# Notes on a small binder for Internalin-A

Target, Internalin-A: MDKFEIRDDENGVGKVLILKGSWSDHVLNYMLSNNIKALRLANSLGFKERDISFISKLTFLKSLEIYVWDATGLKSIESLPQLEVLGLQCKSQQKIDFFELFRFEGFFSYLV

Starting design, a 73-residue minibinder: MKRLLMIKYGNKVVIVEYPPSATKDSDLASVYEGLKGEEPEYVKEMTKKEVKEEINQLVSEGRNVKLRKLKPQ

Co-folded model of the target and the binder:
Amino acid sequence: MDKFEIRDDENGVGKVLILKGSWSDHVLNYMLSNNIKALRLANSLGFKERDISFISKLTFLKSLEIYVWDATGLKSIESLPQLEVLGLQCKSQQKIDFFELFRFEGFFSYLV
Amino acid sequence: MKRLLMIKYGNKVVIVEYPPSATKDSDLASVYEGLKGEEPEYVKEMTKKEVKEEINQLVSEGRNVKLRKLKPQ
Repeated sequence: MDKFEIRDDENGVGKVLILKGSWSDHVLNYMLSNNIKALRLANSLGFKERDISFISKLTFLKSLEIYVWDATGLKSIESLPQLEVLGLQCKSQQKIDFFELFRFEGFFSYLV
Repeated sequence: MKRLLMIKYGNKVVIVEYPPSATKDSDLASVYEGLKGEEPEYVKEMTKKEVKEEINQLVSEGRNVKLRKLKPQ
């Protein structure tokens, strides 16, 4: 049983997959087959896991949103060479080098 | 040499990076649309190190942080 939802991406990257269960190869194959390049992980939308290191394999991602309070593995974000949008709300002490990710270009915005 | 600007308005902070060849309005259209009807409290130039420290600090505090790369024309 697949636990995800597809929505129009508000960040201009096409469709977004909202993962509501565990990550799996089935989800990966679905994203590849349907050319989905945006992923959303949110506690409020049903994602209950802490470890998000699986994203290091998703080098095709252009948009990633992680609203997982106690997330672990955030350094995996640095492995995403095509990322154009990153949303984070995670209480984490991990240090991330965002400029390696964006290759010297980008507008940054955040909402407090 | 790219410029990094911090623009603070209301409860929002926008950090903008653009190339030396960037000019005013067309390169920043989405940022300016976000500022429509609001006056920025101030604009501050920052180094890459300062920006990395600020973003990581905000994340460590549990704040909502969204970063968006400028798209080529």

The structures and the outcomes below are all computed, not measured, and real binding may differ. Each variant is built on the running best, and its swaps are carried forward only if predicted affinity rises.

## The site

The target offers two kinds of surface. One is the edge of a strand, E84 to Q89, with N11, E65 and Y67 close by. The other is a greasy, aromatic patch made by F98, F99, F102, F104 and F108, with charged D97 and K95 beside it.

In the starting design, the binder's strand 5 (V65 to K69) lines up with the target strand: the backbones of V65, L67 and K69 pair with those of L88, L86 and E84. Helix 1 of the binder lies over the aromatic patch, with V51, K52, I55 and N56 facing it. The loop after the helix, G62 to N64, meets Q89. Strands 1 and 2 add contacts to the phenylalanines and to Y110.

## The loop after helix 1, and strand 5

The first variant is N64I + K66T, and its predicted affinity falls. In the starting design, N64 sits in the loop against target Q89, and K66, on strand 5, hydrogen-bonds to target N11. With both swaps in place the model no longer settles on one placement, so no new contacts can be read. Threonine is shorter than lysine and uncharged, which probably costs the link to N11, but the two swaps are not separated. The starting design remains the running best.

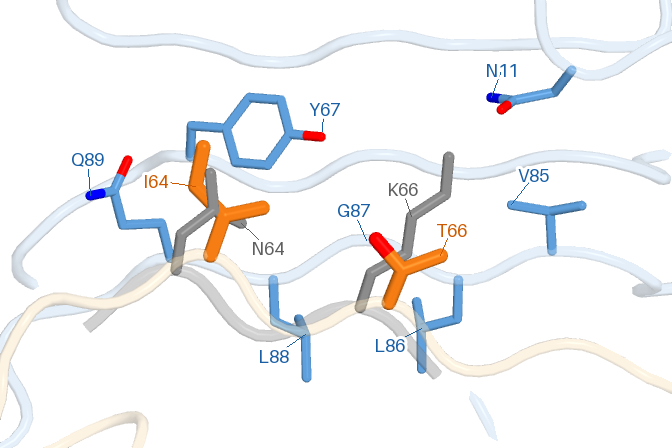
Close-up of N64I and K66T, with the old side chains in gray, the new ones in orange, and target residues including N11, V85 and Q89 in blue. Each close-up shows one of several predicted models, with close polar atoms joined by dashes; only those that persist from model to model count as bonds in the text.

Next comes V65A, alone. Predicted affinity falls again. V65 is on strand 5, where its backbone pairs with that of target L88. Alanine could in principle make the same pairing, yet the model loses its firm placement of the binder. The likeliest reason is size: alanine offers less greasy side chain than valine. Valine stays.

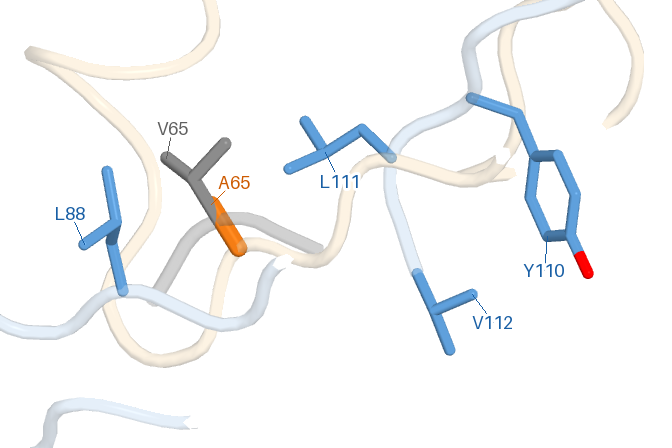
Close-up of V65A, with target residues L88, Y110, L111 and V112 drawn.

## Strands 1 and 2, with a look back at strand 5

M6E + Y18K changes one residue on strand 1 and one on strand 2. Predicted affinity rises, and both swaps join the running best. Neither M6 nor Y18 holds a steady contact with the target beforehand. Afterwards E6 only just reaches target Y110, and K18 still has no partner. The contacts do not explain the gain, and nothing here shows which swap brings it.

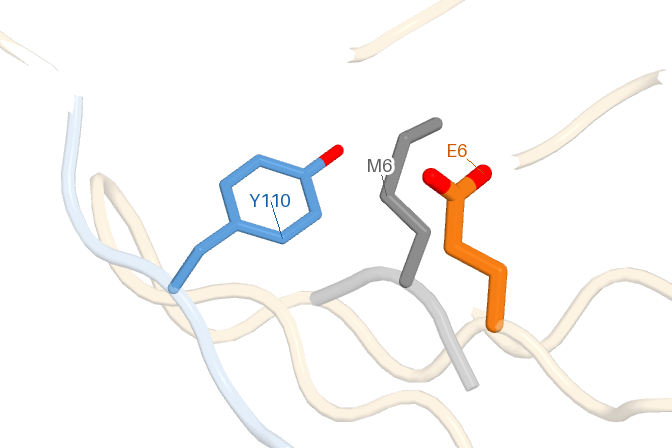
Close-up of M6E, with target residue Y110 drawn.

In the variant I55M + R68L, predicted affinity falls. I55, on helix 1, rests against target F98, F108 and Y110; M55 keeps only F98. On strand 5, R68 hydrogen-bonds to N11 and lies beside V85, and its backbone pairs with S109. L68 keeps V85 alone, and the nearby L70 loses F108. A leucine side chain cannot hydrogen-bond, which may be part of the cost, though I55M may share the blame. Both original residues stay.

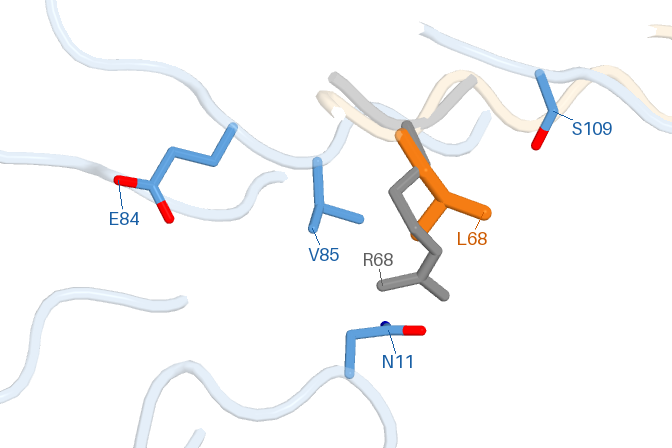
Close-up of R68L, with target residues N11, E84, V85 and S109 drawn.

L4Q is a single swap on strand 1, and with it predicted affinity rises. L4 lies against target F99, while Q4 has no steady contact at all. The binder shifts in its modelled pose: neighbouring L5 now meets F104, and L70 lets go of F108. Trading a greasy contact for none would not suggest a gain, so the contacts leave this result largely unexplained. Q4 is carried forward.

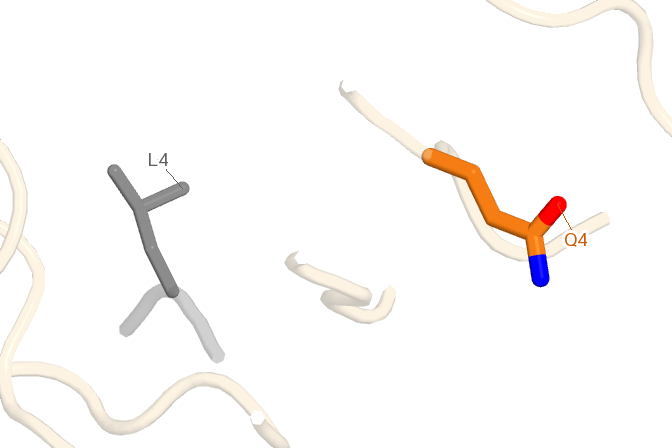
Close-up of L4Q, the old binder laid onto the new pose, with no target residue close enough to be drawn.

## Helix 1 and the turn that follows it

V59H + G62P brings a large fall in predicted affinity. V59, near the end of helix 1, comes just within reach of target L88 and C90. G62, in the loop beyond, uses its backbone to hydrogen-bond with Q89. After the swaps the model has no settled placement for either residue. Glycine has no side chain, so the bulk of proline may not fit so close to the target, but histidine at 59 could also be at fault. The running best is unchanged.

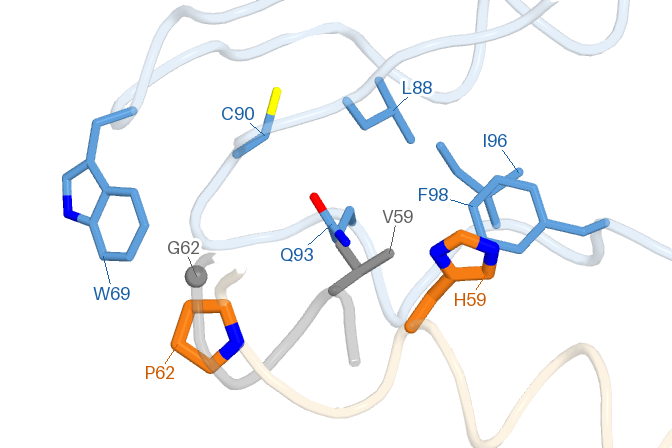
Close-up of V59H and G62P, with target residues W69, L88, C90, Q93, I96 and F98 drawn.

The pair E53A + I55T also sends predicted affinity down sharply. E53 is on helix 1 and has no steady target contact before or after. I55, one helical turn from V59, lies against F98, and T55 still does. Elsewhere the pose shifts, with L70 gaining F108 and L5 losing F104. Threonine is more polar than isoleucine and has less greasy surface to offer the aromatic patch, a plausible reason that the pairing with E53A leaves unproven. Neither swap is kept.

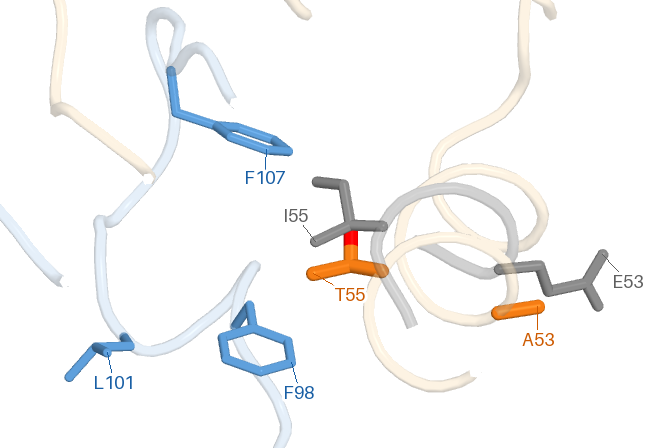
Close-up of E53A and I55T, with target residues F98, L101 and F107 drawn.

With P20E + I55A, the predicted loss of affinity is again large. P20, in the loop after strand 2, touches target F108, and E20 touches nothing steadily. A55 leaves F98 for F108. The new pose does gain contacts through strand 2, where the backbones of N11 and V13 pair with target V112 and Y110 and K12 meets L111, but L5 loses F104. Alanine is much smaller than isoleucine and probably covers the patch poorly. I55 and P20 both stay.

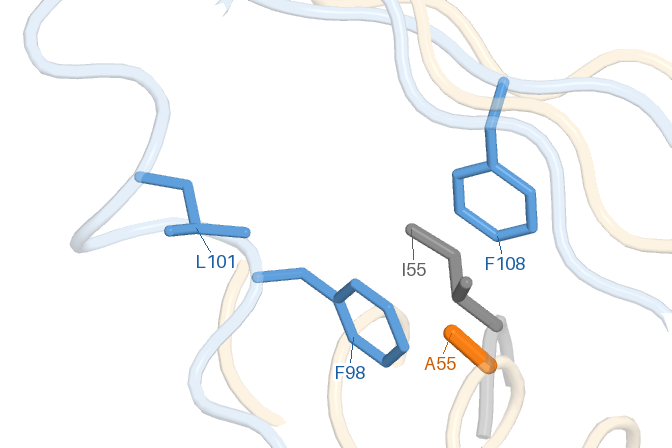
Close-up of I55A, with target residues F98, L101 and F108 drawn.

## L67 and its neighbours

S60K + L67V leaves predicted affinity about where it was, so the running best stands. S60, at the end of helix 1, is only loosely near target K91, and K60 is just as loosely near Q93. L67 sits in the middle of strand 5, its backbone paired with that of L86 and its side chain against the same residue. V67 keeps the pairing and turns to F98 and F102. In the shifted pose L5 gains F99 and N64 gains Y67, while N56 loses F98. Valine is still greasy, which may be why so little changes.

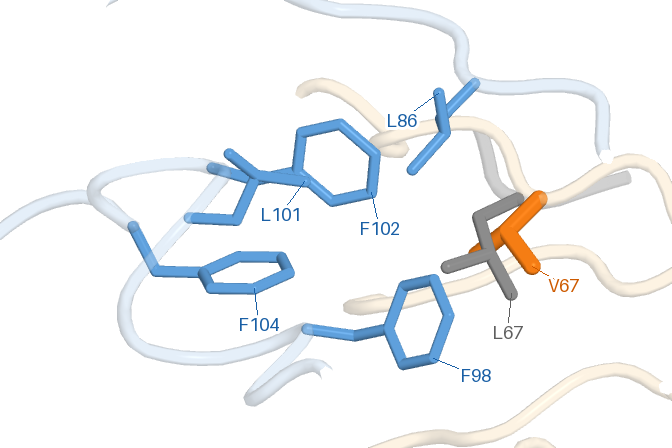
Close-up of L67V, with target residues L86, F98, L101, F102 and F104 drawn.

The variant G62N + V65A falls far in predicted affinity. N62 still hydrogen-bonds through its backbone, but to Q93 where G62 reaches Q89. A65 keeps its backbone pairing with L88, and V59 picks up F98 as the pose moves. The strand pairing therefore survives and the design still suffers. Lost greasy bulk at 65 would fit that, as would added bulk at 62, and this variant cannot tell them apart. G62 and V65 remain.

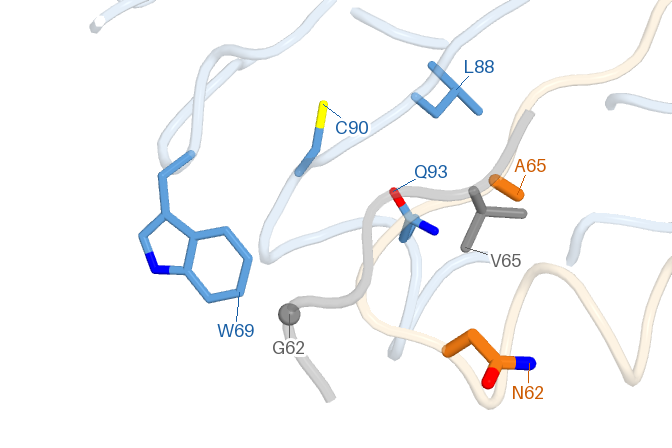
Close-up of G62N and V65A, with target residues W69, L88, C90 and Q93 drawn.

A22G + L67R is another steep drop in predicted affinity. A22 is in the loop after strand 2, away from the target. L67 is at the centre of the interface, and once it becomes arginine the model finds no dependable pose. A charged side chain is a poor match for a greasy neighbourhood of L86, F98 and F102, which is the likely trouble, though A22G is not ruled out. The running best keeps L67.

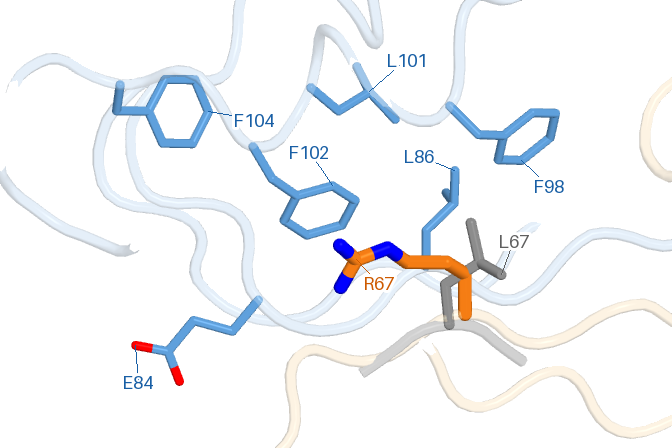
Close-up of L67R, with target residues E84, L86, F98, L101, F102 and F104 drawn.

## The far end of helix 1, and strand 5

For N56Q + V59I, predicted affinity hardly moves. N56 lies against target K95 and F98, and Q56 loses both. I59, a little larger than valine, now reaches F98. K69 trades F104 for Y110, and L5 gives up F104. The extra greasy contact at 59 may offset what is lost at 56. With no gain, neither swap is carried forward.

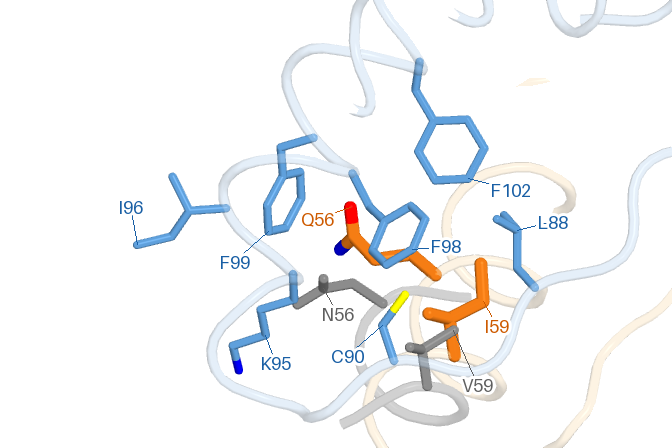
Close-up of N56Q and V59I, with target residues L88, C90, K95, I96, F98, F99 and F102 drawn.

V59Y + K71F lowers predicted affinity, even though it adds contacts. Y59 lies against L88 and F98, and F71, in the loop past strand 5, sits more firmly against E84 than K71 does. R3 gains Y110 and N64 gains Y67, while K69 loses F104. One possible cost is charge: lysine suits negatively charged E84, and phenylalanine cannot answer it. The tyrosine may matter as much. The running best stays as it is.

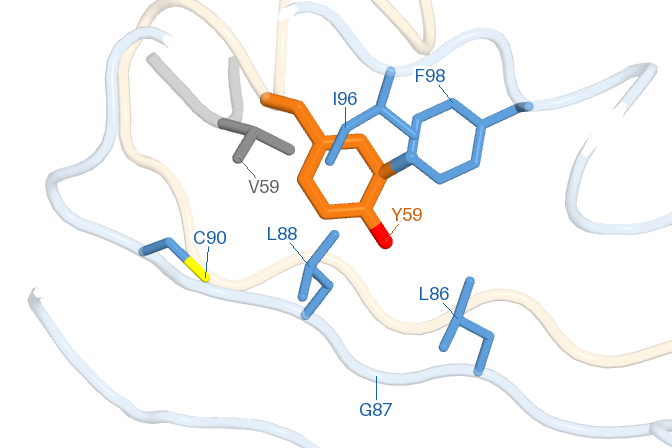
Close-up of V59Y, with target residues L86, G87, L88, C90, I96 and F98 drawn.

D25V + L67I also lowers predicted affinity. D25 is in a loop with no steady target contact, and V25 has none either. I67 keeps its backbone pairing with L86 and swings its side chain from L86 to F98, F102 and F107. Q4 gains F99, K12 gains F108, the backbone of V13 pairs with S109, and L5 loses F104. More aromatic contacts would suggest a gain, so the contacts do not account for the fall. Both original residues stay.

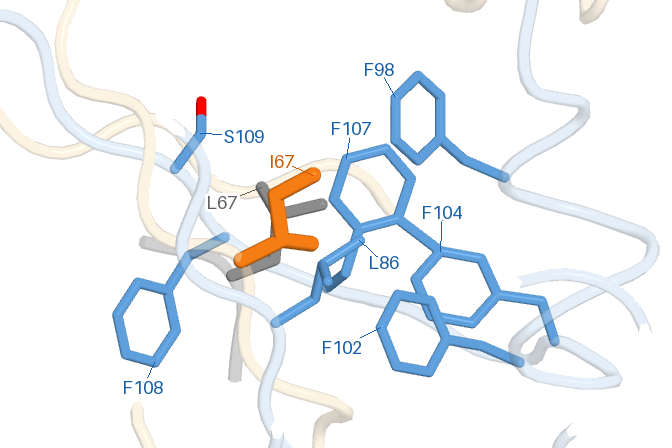
Close-up of L67I, with target residues L86, F98, F102, F104, F107, F108 and S109 drawn.

## The middle of helix 1

S21T + E53P cuts predicted affinity heavily, although neither residue touches the target before or after. S21 is in the loop after strand 2, and E53 is inside helix 1. The pose shifts, and N56 loses F98. Proline fits badly within a helix, so the damage probably starts in the binder's own shape. The running best is unchanged.

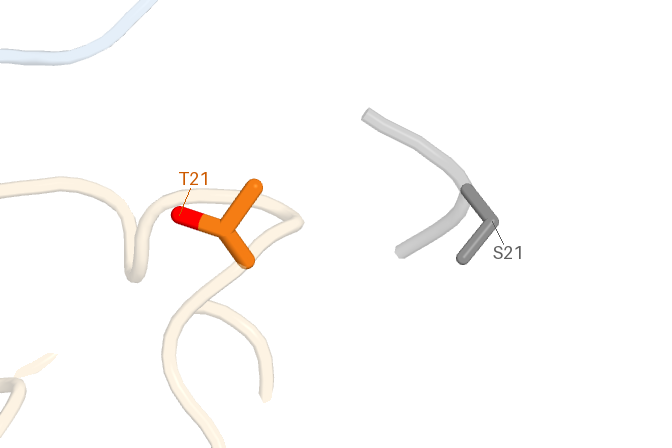
Close-up of S21T, the old binder laid onto the new pose, with no target residue close enough to be drawn.

K52G, tried alone, leaves predicted affinity roughly level. K52 lies against F99 from helix 1, whereas G52 merely comes near F98, and K69 loses F104. Two contacts weaken without a matching penalty, which the contacts do not explain. At this stage, the lysine's touch on F99 seems to be worth little. K52 stays, since nothing is gained.

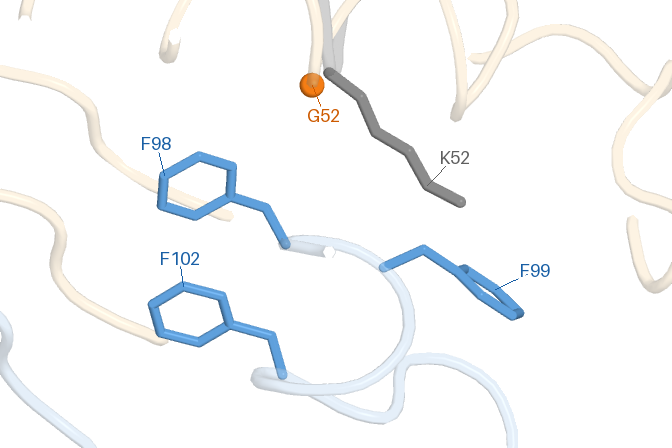
Close-up of K52G, with target residues F98, F99 and F102 drawn.

## Strand 5 with its loop, and the start of helix 1

V65A + L67I puts two strand 5 swaps together, and predicted affinity drops a long way. In the running best the two backbones pair with L88 and L86. In the variant the model cannot place either residue with confidence. The smaller alanine at 65 is a likely contributor, with the share due to I67 unknown. V65 and L67 both remain.

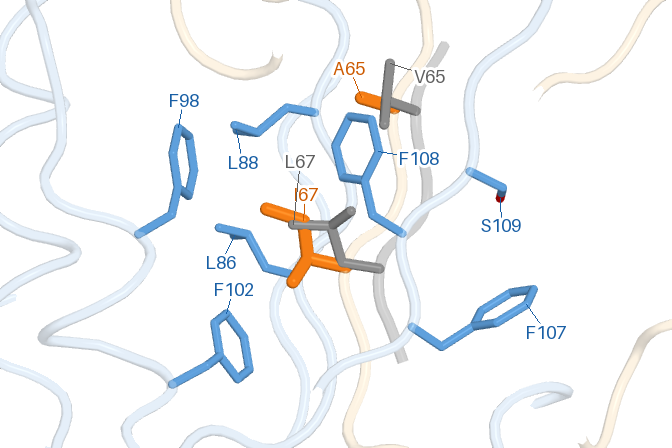
Close-up of V65A and L67I, with target residues L86, L88, F98, F102, F107, F108 and S109 drawn.

G62T + L67K is also predicted to bind far more weakly. The backbone bond from G62 to Q89 and the pairing of L67 with L86 can no longer be read, because no reliable pose remains. As with arginine, a positive charge at 67 probably sits badly among greasy residues, while threonine adds bulk where glycine has none. The running best is kept.

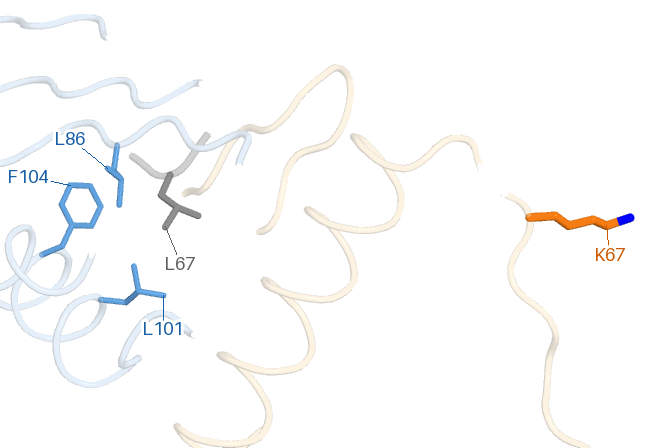
Close-up of L67K, the variant laid onto the earlier design's pose, with target residues L86, L101 and F104 drawn.

K48L + N64A raises predicted affinity, and both swaps are carried forward. K48, near the start of helix 1, has no steady contact in the running best, but L48 lies against target F102. In the loop, A64 still touches Q89, as N64 does. Around them V51 also meets F102, and the side chain of K18 hydrogen-bonds to the backbone of F102. Against that, L5 loses F104, and D25 comes close to D97, which carries the same charge. Greasy leucine suits aromatic F102, a fair guess at the source of the gain, though N64A is not tested apart from it.

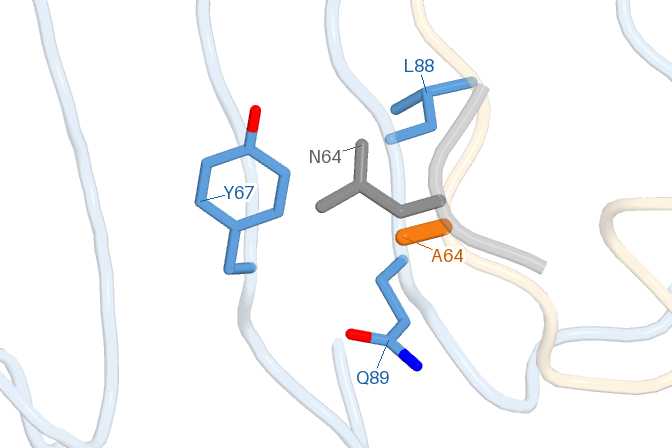
Close-up of N64A, with target residues Y67, L88 and Q89 drawn.

This last variant is the overall best. It carries L4Q, M6E, Y18K, K48L and N64A, and its predicted affinity is far above that of the starting design.

Final design: MKRQLEIKYGNKVVIVEKPPSATKDSDLASVYEGLKGEEPEYVKEMTLKEVKEEINQLVSEGRAVKLRKLKPQ

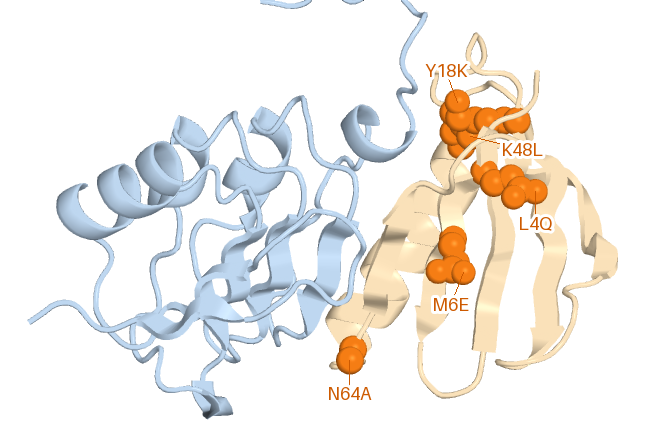
The whole final complex, with the target in pale blue, the binder in pale orange, and the side chains that differ from the start as orange spheres.

## What this target wants from a binder

The predictions favor a binder that answers both surfaces at once. Along the target strand, strand 5 pairs its backbone with E84, L86 and L88. Position 65 wants valine: alanine lowers predicted affinity alone and in both pairs that include it. Position 67 wants a greasy side chain. Leucine is the safest choice, valine is tolerated in one pair, isoleucine gives no gain, and both variants with a positive charge there fall far. Positive residues at 66 and 68 suit the ground near N11, E65 and V85, though each was only tested alongside another swap.

Over the aromatic patch, helix 1 should show greasy side chains. Isoleucine at 55 meets F98 and F102, and every variant that replaces it falls, always with a partner swap. Leucine at 48 looks helpful against F102. Position 59 accepts valine or isoleucine, while the variants with histidine or tyrosine fall. K52 forms a salt bridge with D97 in the final design, but glycine there cost nothing earlier, so its value is open.

At the turn, glycine at 62 looks important: proline, asparagine and threonine all come with large losses, though never alone. Proline inside the helix is also best avoided. Finally, more contacts do not always mean higher predicted affinity. L4Q gives up a greasy contact and still gains, while several variants that add aromatic contacts do not.